A nanobody against a YolD-like protein, change by change

The target was a YolD-like family protein from the Terrabacteria group, possibly a single domain of it. Its site lay mostly along a helix, flanked by strand and loop residues, and mixed oily side chains with polar and charged ones.

Here is the target sequence: ELYLQIKEDEKLCPMPILEQDELESIQYIIMDSARCDYAITVTWWQPVKEDLGKTCSMWGVVKWIDQNGRRIKLVNDEESQWIPMDRIVEVRA

And here is the starting nanobody: QVQLVESGGGLVQVGGSLRLSCVVSGSLFAFSSVGWYRQAPGKRREMVADIDFDGDTNYAGSVKGRFTISRDNAKKTSYLQMNNVKPEDTGVYYCRLDFLREYWGQGTQVTVSS

A model of the two together, with the target as the first chain:
């Protein structure tokens, strides 16, 4: 238990703060992937402890933008995953 | 910073018309959804209308056929045209900009007098 806690703490970071131009670019790329059916790599932050968390990444096509639920659905050949919009911090085309 | 500024509120007679505007400063407007919400004293804030970045609209049942939402991406502005207003339309109207992050304006008062 303590070992697992120390291991998690060694990799933790606060949620990245995005500037307006970064948000604009991320929003465009997500929309473009959904419209044009091409894969992107989405990186999102997950809270772990207090104000700290870790990032996760997944490569896939944006198949759904659920604005009411504030999440996007990313899909590749292996899996699909819902990613919370509030946690998205980076995309790469 | 993104700022939303509503305008056009005021006093309007029952059956009259009013046009609200929401001007967005900053670069996020084109890739965001815009919504109009209202709150009467002692009540919860409720959705009135929204319009997504593709131009698809939704309306609350109580305003359908009387209100029209629109957006002008060049002016970074959303409009809410309120026709045939009723006393129950009285409240503070808020603009919402939404996609990865959510932004709200400070609201504009609409008062429908009999």
């Amino acid at each position: 238990e303590l070992y697992l806690q120390i291991k998690e703490d060694e990799k933790l970071c606060p949620m990245p703060i995005l500037e307006q131009d970064e948000l604009e670019s991320i929003q465009y790329i997500i929309m473009d992937s959904a419209r044009c059916d091409y894969a992107i790599t989405v990186t999102w932050w997950q809270p772990v402890k207090e104000d700290l968390g870790k990032t996760c990444s997944m490569w896939g096509v944006v198949k759904w933008i659920d604005q009411n639920g504030r999440r996007i659905k990313l899909v590749n050949d292996e899996e699909s995953q819902w990613i919370p919009m509030d946690r998205i911090v980076e995309v790469r085309a | 910073q993104v700022q939303l500024v509503e305008s056009g509120g005021g006093l309007v007679q029952v059956g009259g018309s009013l046009r609200l505007s929401c001007v967005v400063s900053g670069s996020l407007f084109a890739f965001s959804s815009v919504g109009w919400y209202r709150q009467a004293p002692g009540k919860r804030r409720e959705m009135v209308a929204d319009i997504d970045f593709d131009g698809d609209t939704n309306y609350a049942g109580s305003v359908k056929g009387r209100f029209t939402i629109s957006r002008d991406n060049a002016k970074k502005t959303s409009y809410l045209q309120m026709n045939n207003v009723k006393p129950e339309d009285t409240g503070v109207y808020y603009c919402r900009l939404d996609f990865l992050r959510e932004y709200w304006g400070q609201g504009t008062q609409v008062t429908v007098s009999s």

Residues are numbered sequentially along each chain, without an antibody numbering scheme. Every structure and outcome here was computed, and none was measured. Each trial changed the binder and was compared with the best design so far.

We begin with S32G. The binder's Ser32, in CDR1, only grazed the target's Gln27. Given this change, the binder was predicted to bind worse. Glycine made no steady contact, and the backbones of binder residues Phe31 and Leu100 lost their hydrogen bonds to Gln27. Its flexibility may have loosened the loop.

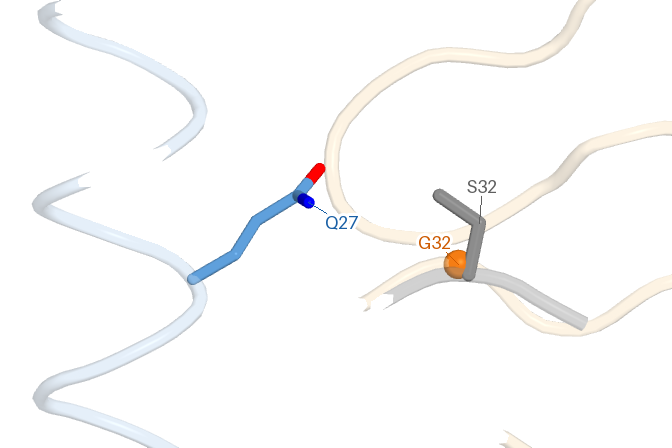
S32G beside the target's Gln27, with the old side chain gray, the new one orange and target residues blue. These views use one predicted model apiece and draw its polar contacts as dashes; the text follows the consensus of the predictions, so the two can differ.

Trial 2 was E102R, in CDR3, where the glutamate brushed the target's Arg70. The predicted strength of binding stayed about the same, so the change was left behind. The new arginine sat near Arg70, like charge against like, but the binder's Arg96 no longer did, perhaps trading one repulsion for another.

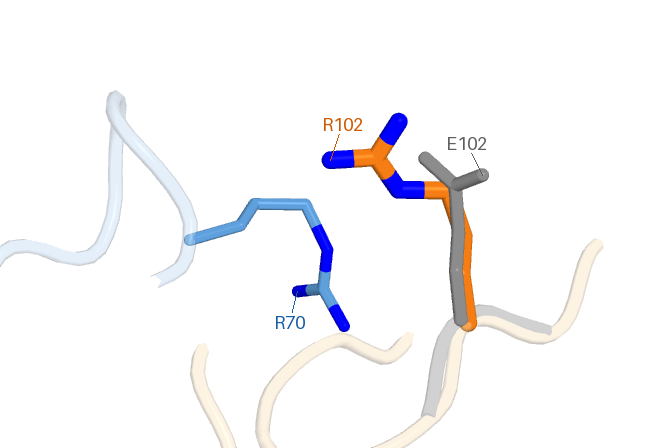
E102R beside the target's Arg70.

Trial 3 was L100R. This CDR3 leucine lay against the target's Leu23, Ile26, Gln27, Ile30 and Met85, with backbone hydrogen bonds to Gln27 and Arg70. The substitution sharply reduced predicted affinity. No reliable binding arrangement emerged, probably because such an oily pocket accommodates a charge poorly.

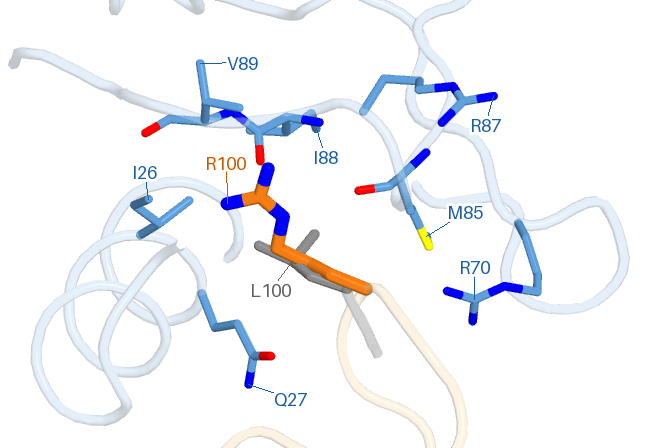
L100R overlaid on the earlier design's pose, among the target's Ile26, Gln27, Arg70, Met85 and Ile88.

Trial 4 was S33Y, at a CDR1 serine that scarcely reached the target's Gln67. With tyrosine, the binder was expected to bind better, and this became the best design so far. The ring rested against both Ile65 and Gln67, apparently covering surface that serine was too short to reach.

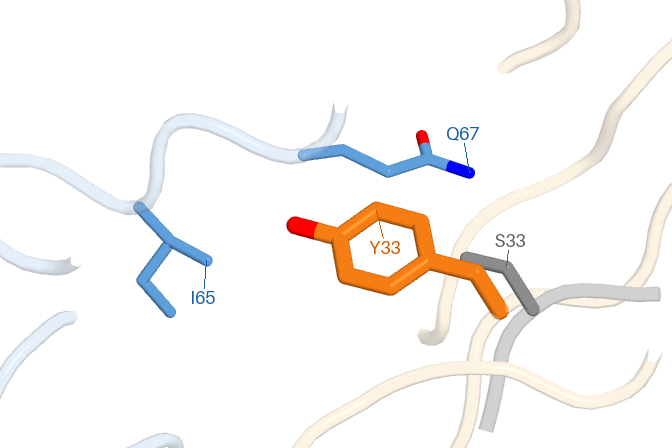
S33Y with the target's Ile65 and Gln67.

Trial 5 was S32A + D54N. Ser32 now hydrogen-bonded to the target's Gln27, and Asp54, in CDR2, formed a salt bridge with its Arg35. Predicted binding weakened. Alanine, lacking a hydroxyl, only skimmed Gln27, and uncharged asparagine found no lasting partner. Either loss could have been responsible.

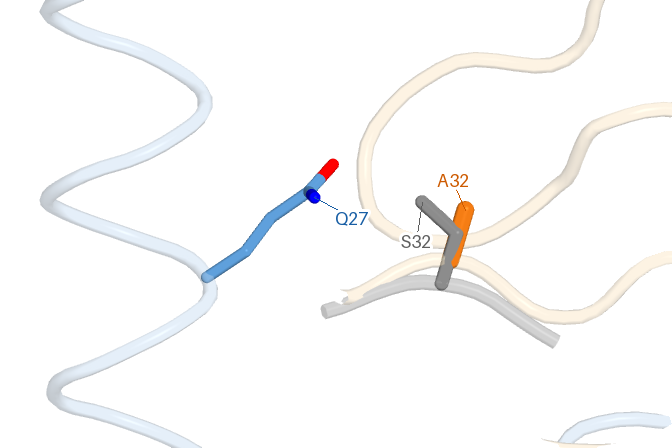
S32A beside the target's Gln27.

Trial 6 was S27R + L100M. Ser27, in CDR1, hydrogen-bonded to the target's Gln20 through side chain and backbone, while Leu100 filled its pocket, now touching Ile88 too. The pair reduced predicted affinity. Arginine leaned on Glu24 and gave up the Gln20 bonds, while methionine lost Met85 and the backbone bond to Gln27. Both may have loosened the hold on the helix.

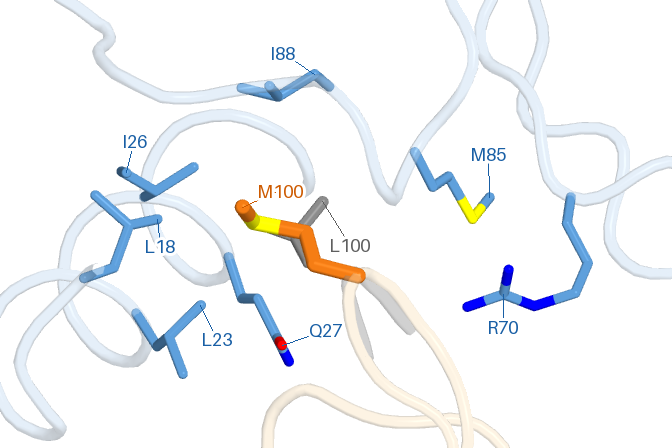
L100M among the target's Leu18, Leu23, Ile26, Gln27, Arg70, Met85 and Ile88.

Trial 7 was D50P + L100M, replacing the same pocket leucine and a CDR2 aspartate that hardly met the target's Gln67. This binder was predicted to bind worse. Proline remained just as peripheral, and methionine kept the pocket contacts but lost the backbone bond to Arg70. Branched leucine may fit better than flexible methionine, though methionine was never tried alone.

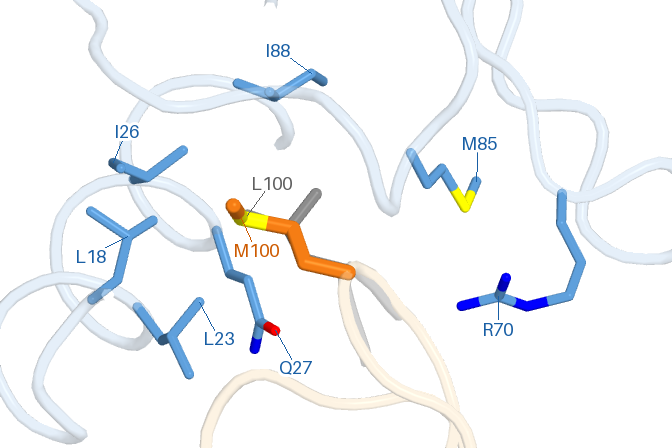
L100M in the D50P + L100M variant, with the target's Leu23, Ile26, Gln27, Arg70, Met85 and Ile88.

Trial 8 was L28Y + F99V. Leu28, in CDR1, touched the target's Leu23 and Glu24. Phe99, in CDR3, lay against Gln27, Ile30, Ile65 and Met85, its backbone bonded to Arg70. Computed binding strength held roughly steady, and the pair was not kept. Tyrosine made a backbone hydrogen bond to Glu24, and valine touched only Glu24 and Gln27. New contacts elsewhere, including a hydrogen bond from the binder's Tyr103 to Gln20 as Ser27 let go, may have compensated.

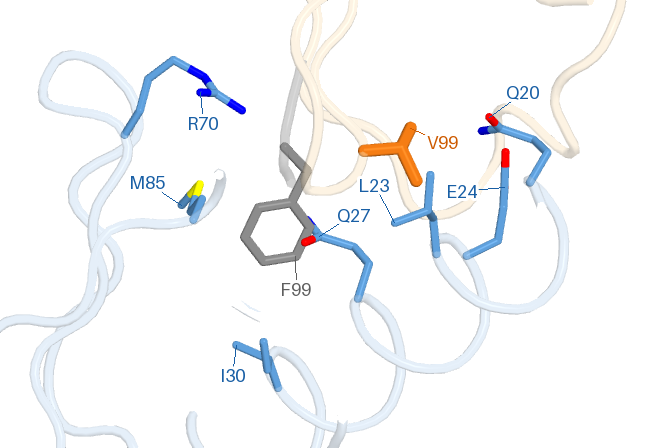
F99V with the target's Glu24, Gln27, Ile30, Arg70 and Met85.

Trial 9 was D54S + F99L, replacing the salt-bridge partner of the target's Arg35 and that same phenylalanine. These substitutions greatly reduced predicted affinity. Serine held no steady contact, and leucine gained Met31 but lost Ile30 and Ile65. Since valine had been tolerated at 99, the broken salt bridge is a suspect, although neither change was isolated.

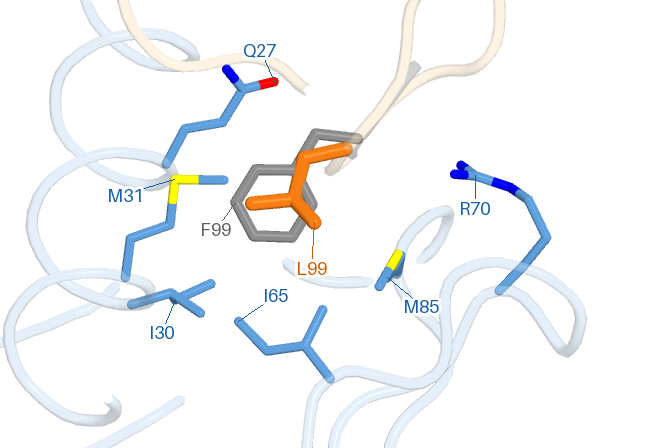
F99L among the target's Gln27, Ile30, Met31, Ile65, Arg70 and Met85.

Trial 10 was Y33H, at the tyrosine spanning the target's Ile65 and Gln67. Given histidine, the binder was expected to bind less well. The smaller, more polar ring kept Gln67 but missed Ile65. Although the binder's Asp98 and Phe99 gained hydrogen bonds to Gln67, these apparently could not replace the hydrophobic contact.

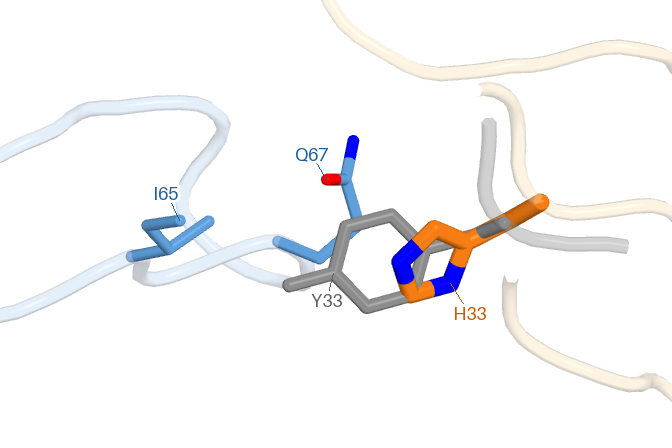
Y33H with the target's Ile65 and Gln67.

Trial 11 was F31Y. This CDR1 phenylalanine sat on the target's Glu24, Gln27, Tyr28 and Met31, with a backbone hydrogen bond to Gln27. Predicted binding strength was essentially unchanged, and phenylalanine stayed. Tyrosine kept everything except Met31, and its hydroxyl found no partner, so it seems to have offered nothing extra.

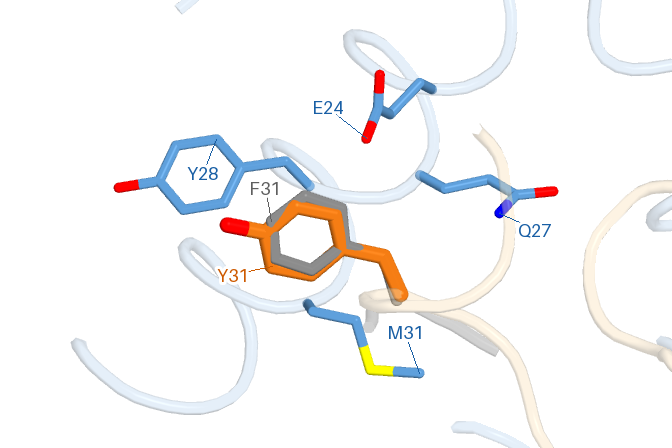
F31Y against the target's Glu24, Gln27, Tyr28 and Met31.

Trial 12 was L28I + Y33T. Leu28 rested on the target's Leu23 and Glu24, and Tyr33 on its Ile65 and Gln67. The pair cut predicted affinity steeply. Isoleucine retained only Leu23, and threonine merely brushed Gln67. That fits a need for reach at 33, though isoleucine's different branching may have contributed.

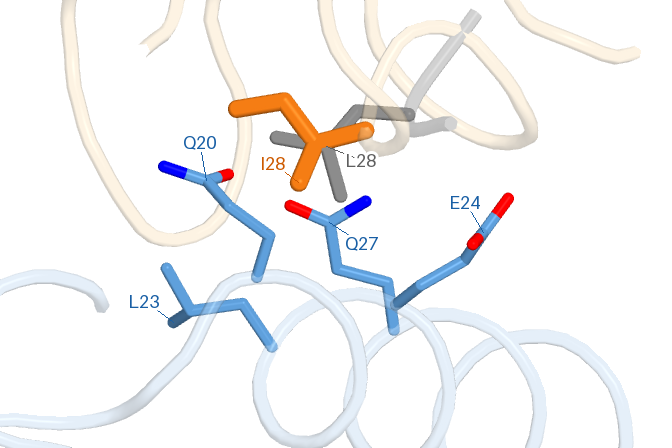
L28I with the target's Gln20, Leu23, Glu24 and Gln27.

Trial 13 was F31N + R101L. Phe31 covered the target's helix from Glu24 to Met31. Arg101, in CDR3, touched Leu23 and had hydrogen-bonded to the backbone of Met85 and Ile88 in the starting design. This binder was predicted to bind far worse, and could not be placed with confidence. Asparagine offers little oily surface and leucine's side chain cannot hydrogen-bond, so either might explain it.

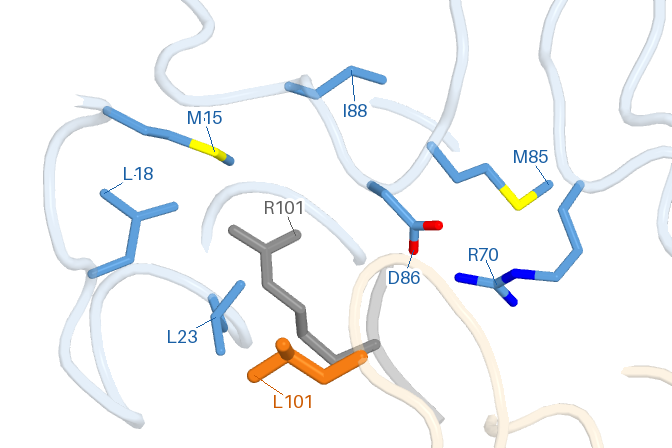
R101L overlaid on the earlier design's pose, near the target's Met15, Leu18, Leu23, Met85, Asp86 and Ile88.

Trial 14 was E102D, at the glutamate that lightly touched the target's Arg70. Modelled binding strength remained about the same, and the change was not adopted. Aspartate lay against Arg70 without forming a salt bridge. With either charge tolerated, this position seemed to matter little.

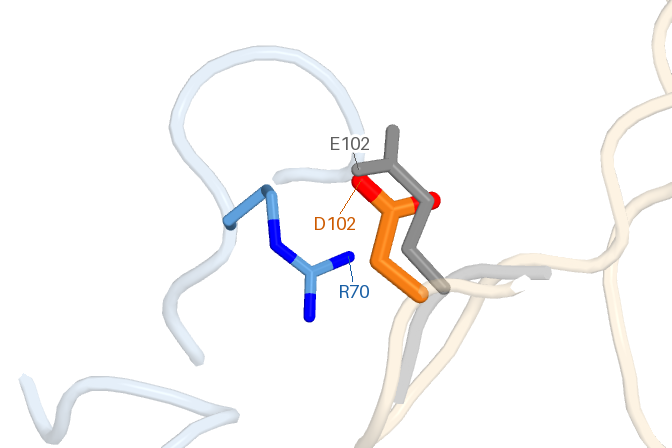
E102D beside the target's Arg70.

Trial 15 was F31L + D98S. Phe31 lay on the target's Glu24, Gln27, Tyr28 and Met31, and Asp98, in CDR3, formed a salt bridge with Arg70. The pair enhanced predicted affinity and joined Tyr33 in the best design so far. Leucine kept Glu24, Tyr28, Met31 and the backbone bond to Gln27, while serine swapped the salt bridge for a hydrogen bond to Gln67. A small neutral residue may be easier to bury there, but neither change can take the credit alone.

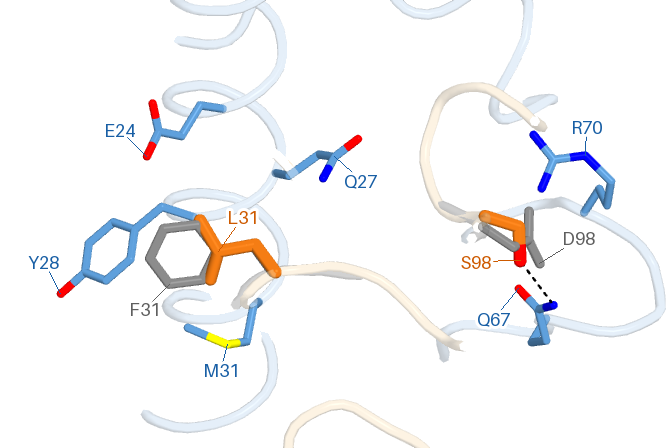
F31L + D98S with the target's Glu24, Gln27, Tyr28, Met31, Gln67 and Arg70.

Trial 16 was L100P + Y103R, both in CDR3. Leu100 occupied its pocket, backbone-bonded to the target's Gln27 and Arg70, while Tyr103 just grazed Leu23. With these changes, the binder was expected to bind much worse. Proline lost Ile26, Ile88 and both backbone bonds, and arginine found no stable contact. Proline is the likelier cause, since it restricts the backbone and has no amide hydrogen to donate.

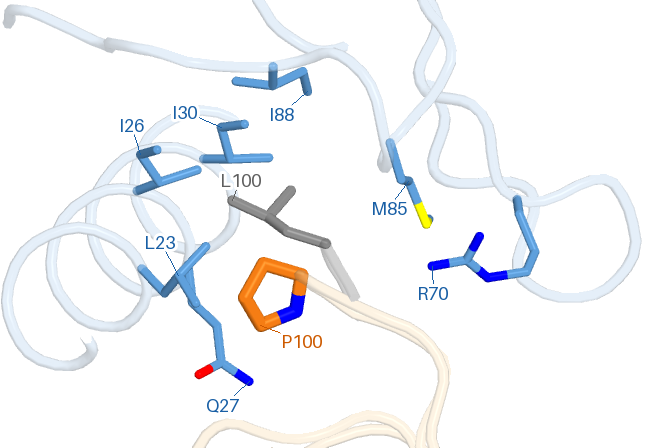
L100P among the target's Leu23, Ile26, Gln27, Ile30, Arg70, Met85 and Ile88.

Trial 17 was F53R, at a CDR2 phenylalanine resting on the target's Met31. The predicted strength of binding fell. Arginine still touched Met31 but brought its positive charge near Arg35. The binder's Leu31 also lost Tyr28 and Met31, and its Tyr33 lost Ile65, suggesting that repulsion disturbed the neighboring packing.

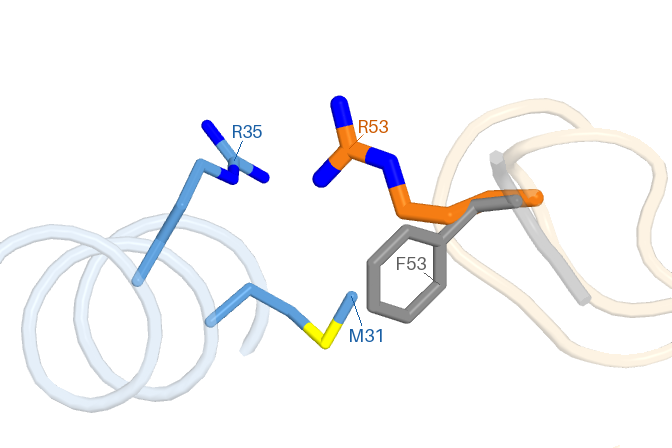
F53R with the target's Met31 and Arg35.

Trial 18 was S98H + L100N. Ser98 hydrogen-bonded to the target's Gln67, and Leu100 sat among its Leu23, Ile26, Gln27 and Ile88. The substitutions greatly reduced predicted affinity, leaving no trustworthy model of the complex. Polar asparagine probably suited the pocket poorly, and the bulkier histidine may have added crowding.

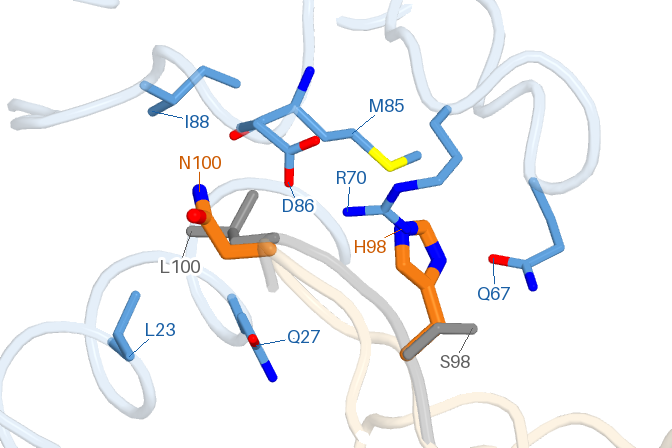
S98H + L100N overlaid on the earlier design's pose, near the target's Leu23, Gln27, Gln67, Arg70, Met85 and Ile88.

The best design overall was therefore that of trial 15, carrying F31L + S33Y + D98S. It was predicted to bind far better than the starting nanobody, with a confidently modelled interface.

Here is its sequence: QVQLVESGGGLVQVGGSLRLSCVVSGSLFALSYVGWYRQAPGKRREMVADIDFDGDTNYAGSVKGRFTISRDNAKKTSYLQMNNVKPEDTGVYYCRLSFLREYWGQGTQVTVSS

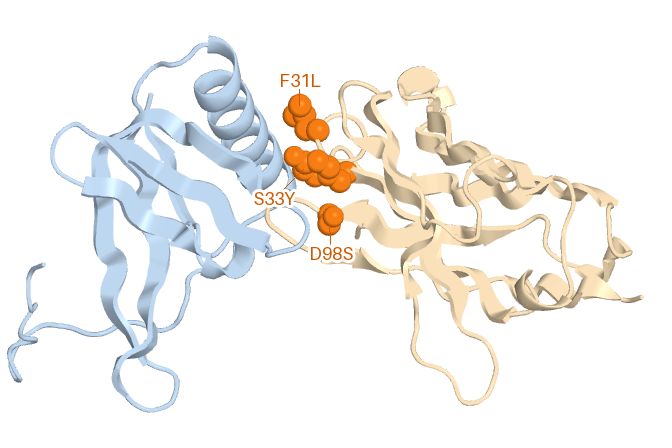
The whole final complex, with the target pale blue, the binder pale orange and the side chains that differ from the start as orange spheres.

So what does this target want? The predictions favored leucine at binder position 100, in the pocket formed by the target's Leu23, Ile26 and Ile88, with its backbone bonded to Gln27 and Arg70. Every variant replacing it fared worse, especially those with a charged, polar or proline residue. They also favored a large aromatic at 33, where tyrosine reached Ile65 and Gln67, and hydrophobic side chains at 31 and 53, against the helix around Met31. Leucine at 31 did best together with serine at 98.

Around that core, the predictions supported keeping the binder's Ser32 for the target's Gln27 and, less certainly because they were changed only in pairs, Ser27 for Gln20, Asp54 for Arg35, and Arg101 for the backbone of Met85 and Ile88. Leu28 and Phe99 supplied further packing, though one joint replacement was tolerated, and position 102 was permissive. What the predictions discouraged was polarity in the leucine pocket, glycine at 32, a smaller side chain at 33, and positive charge facing the target's Arg35.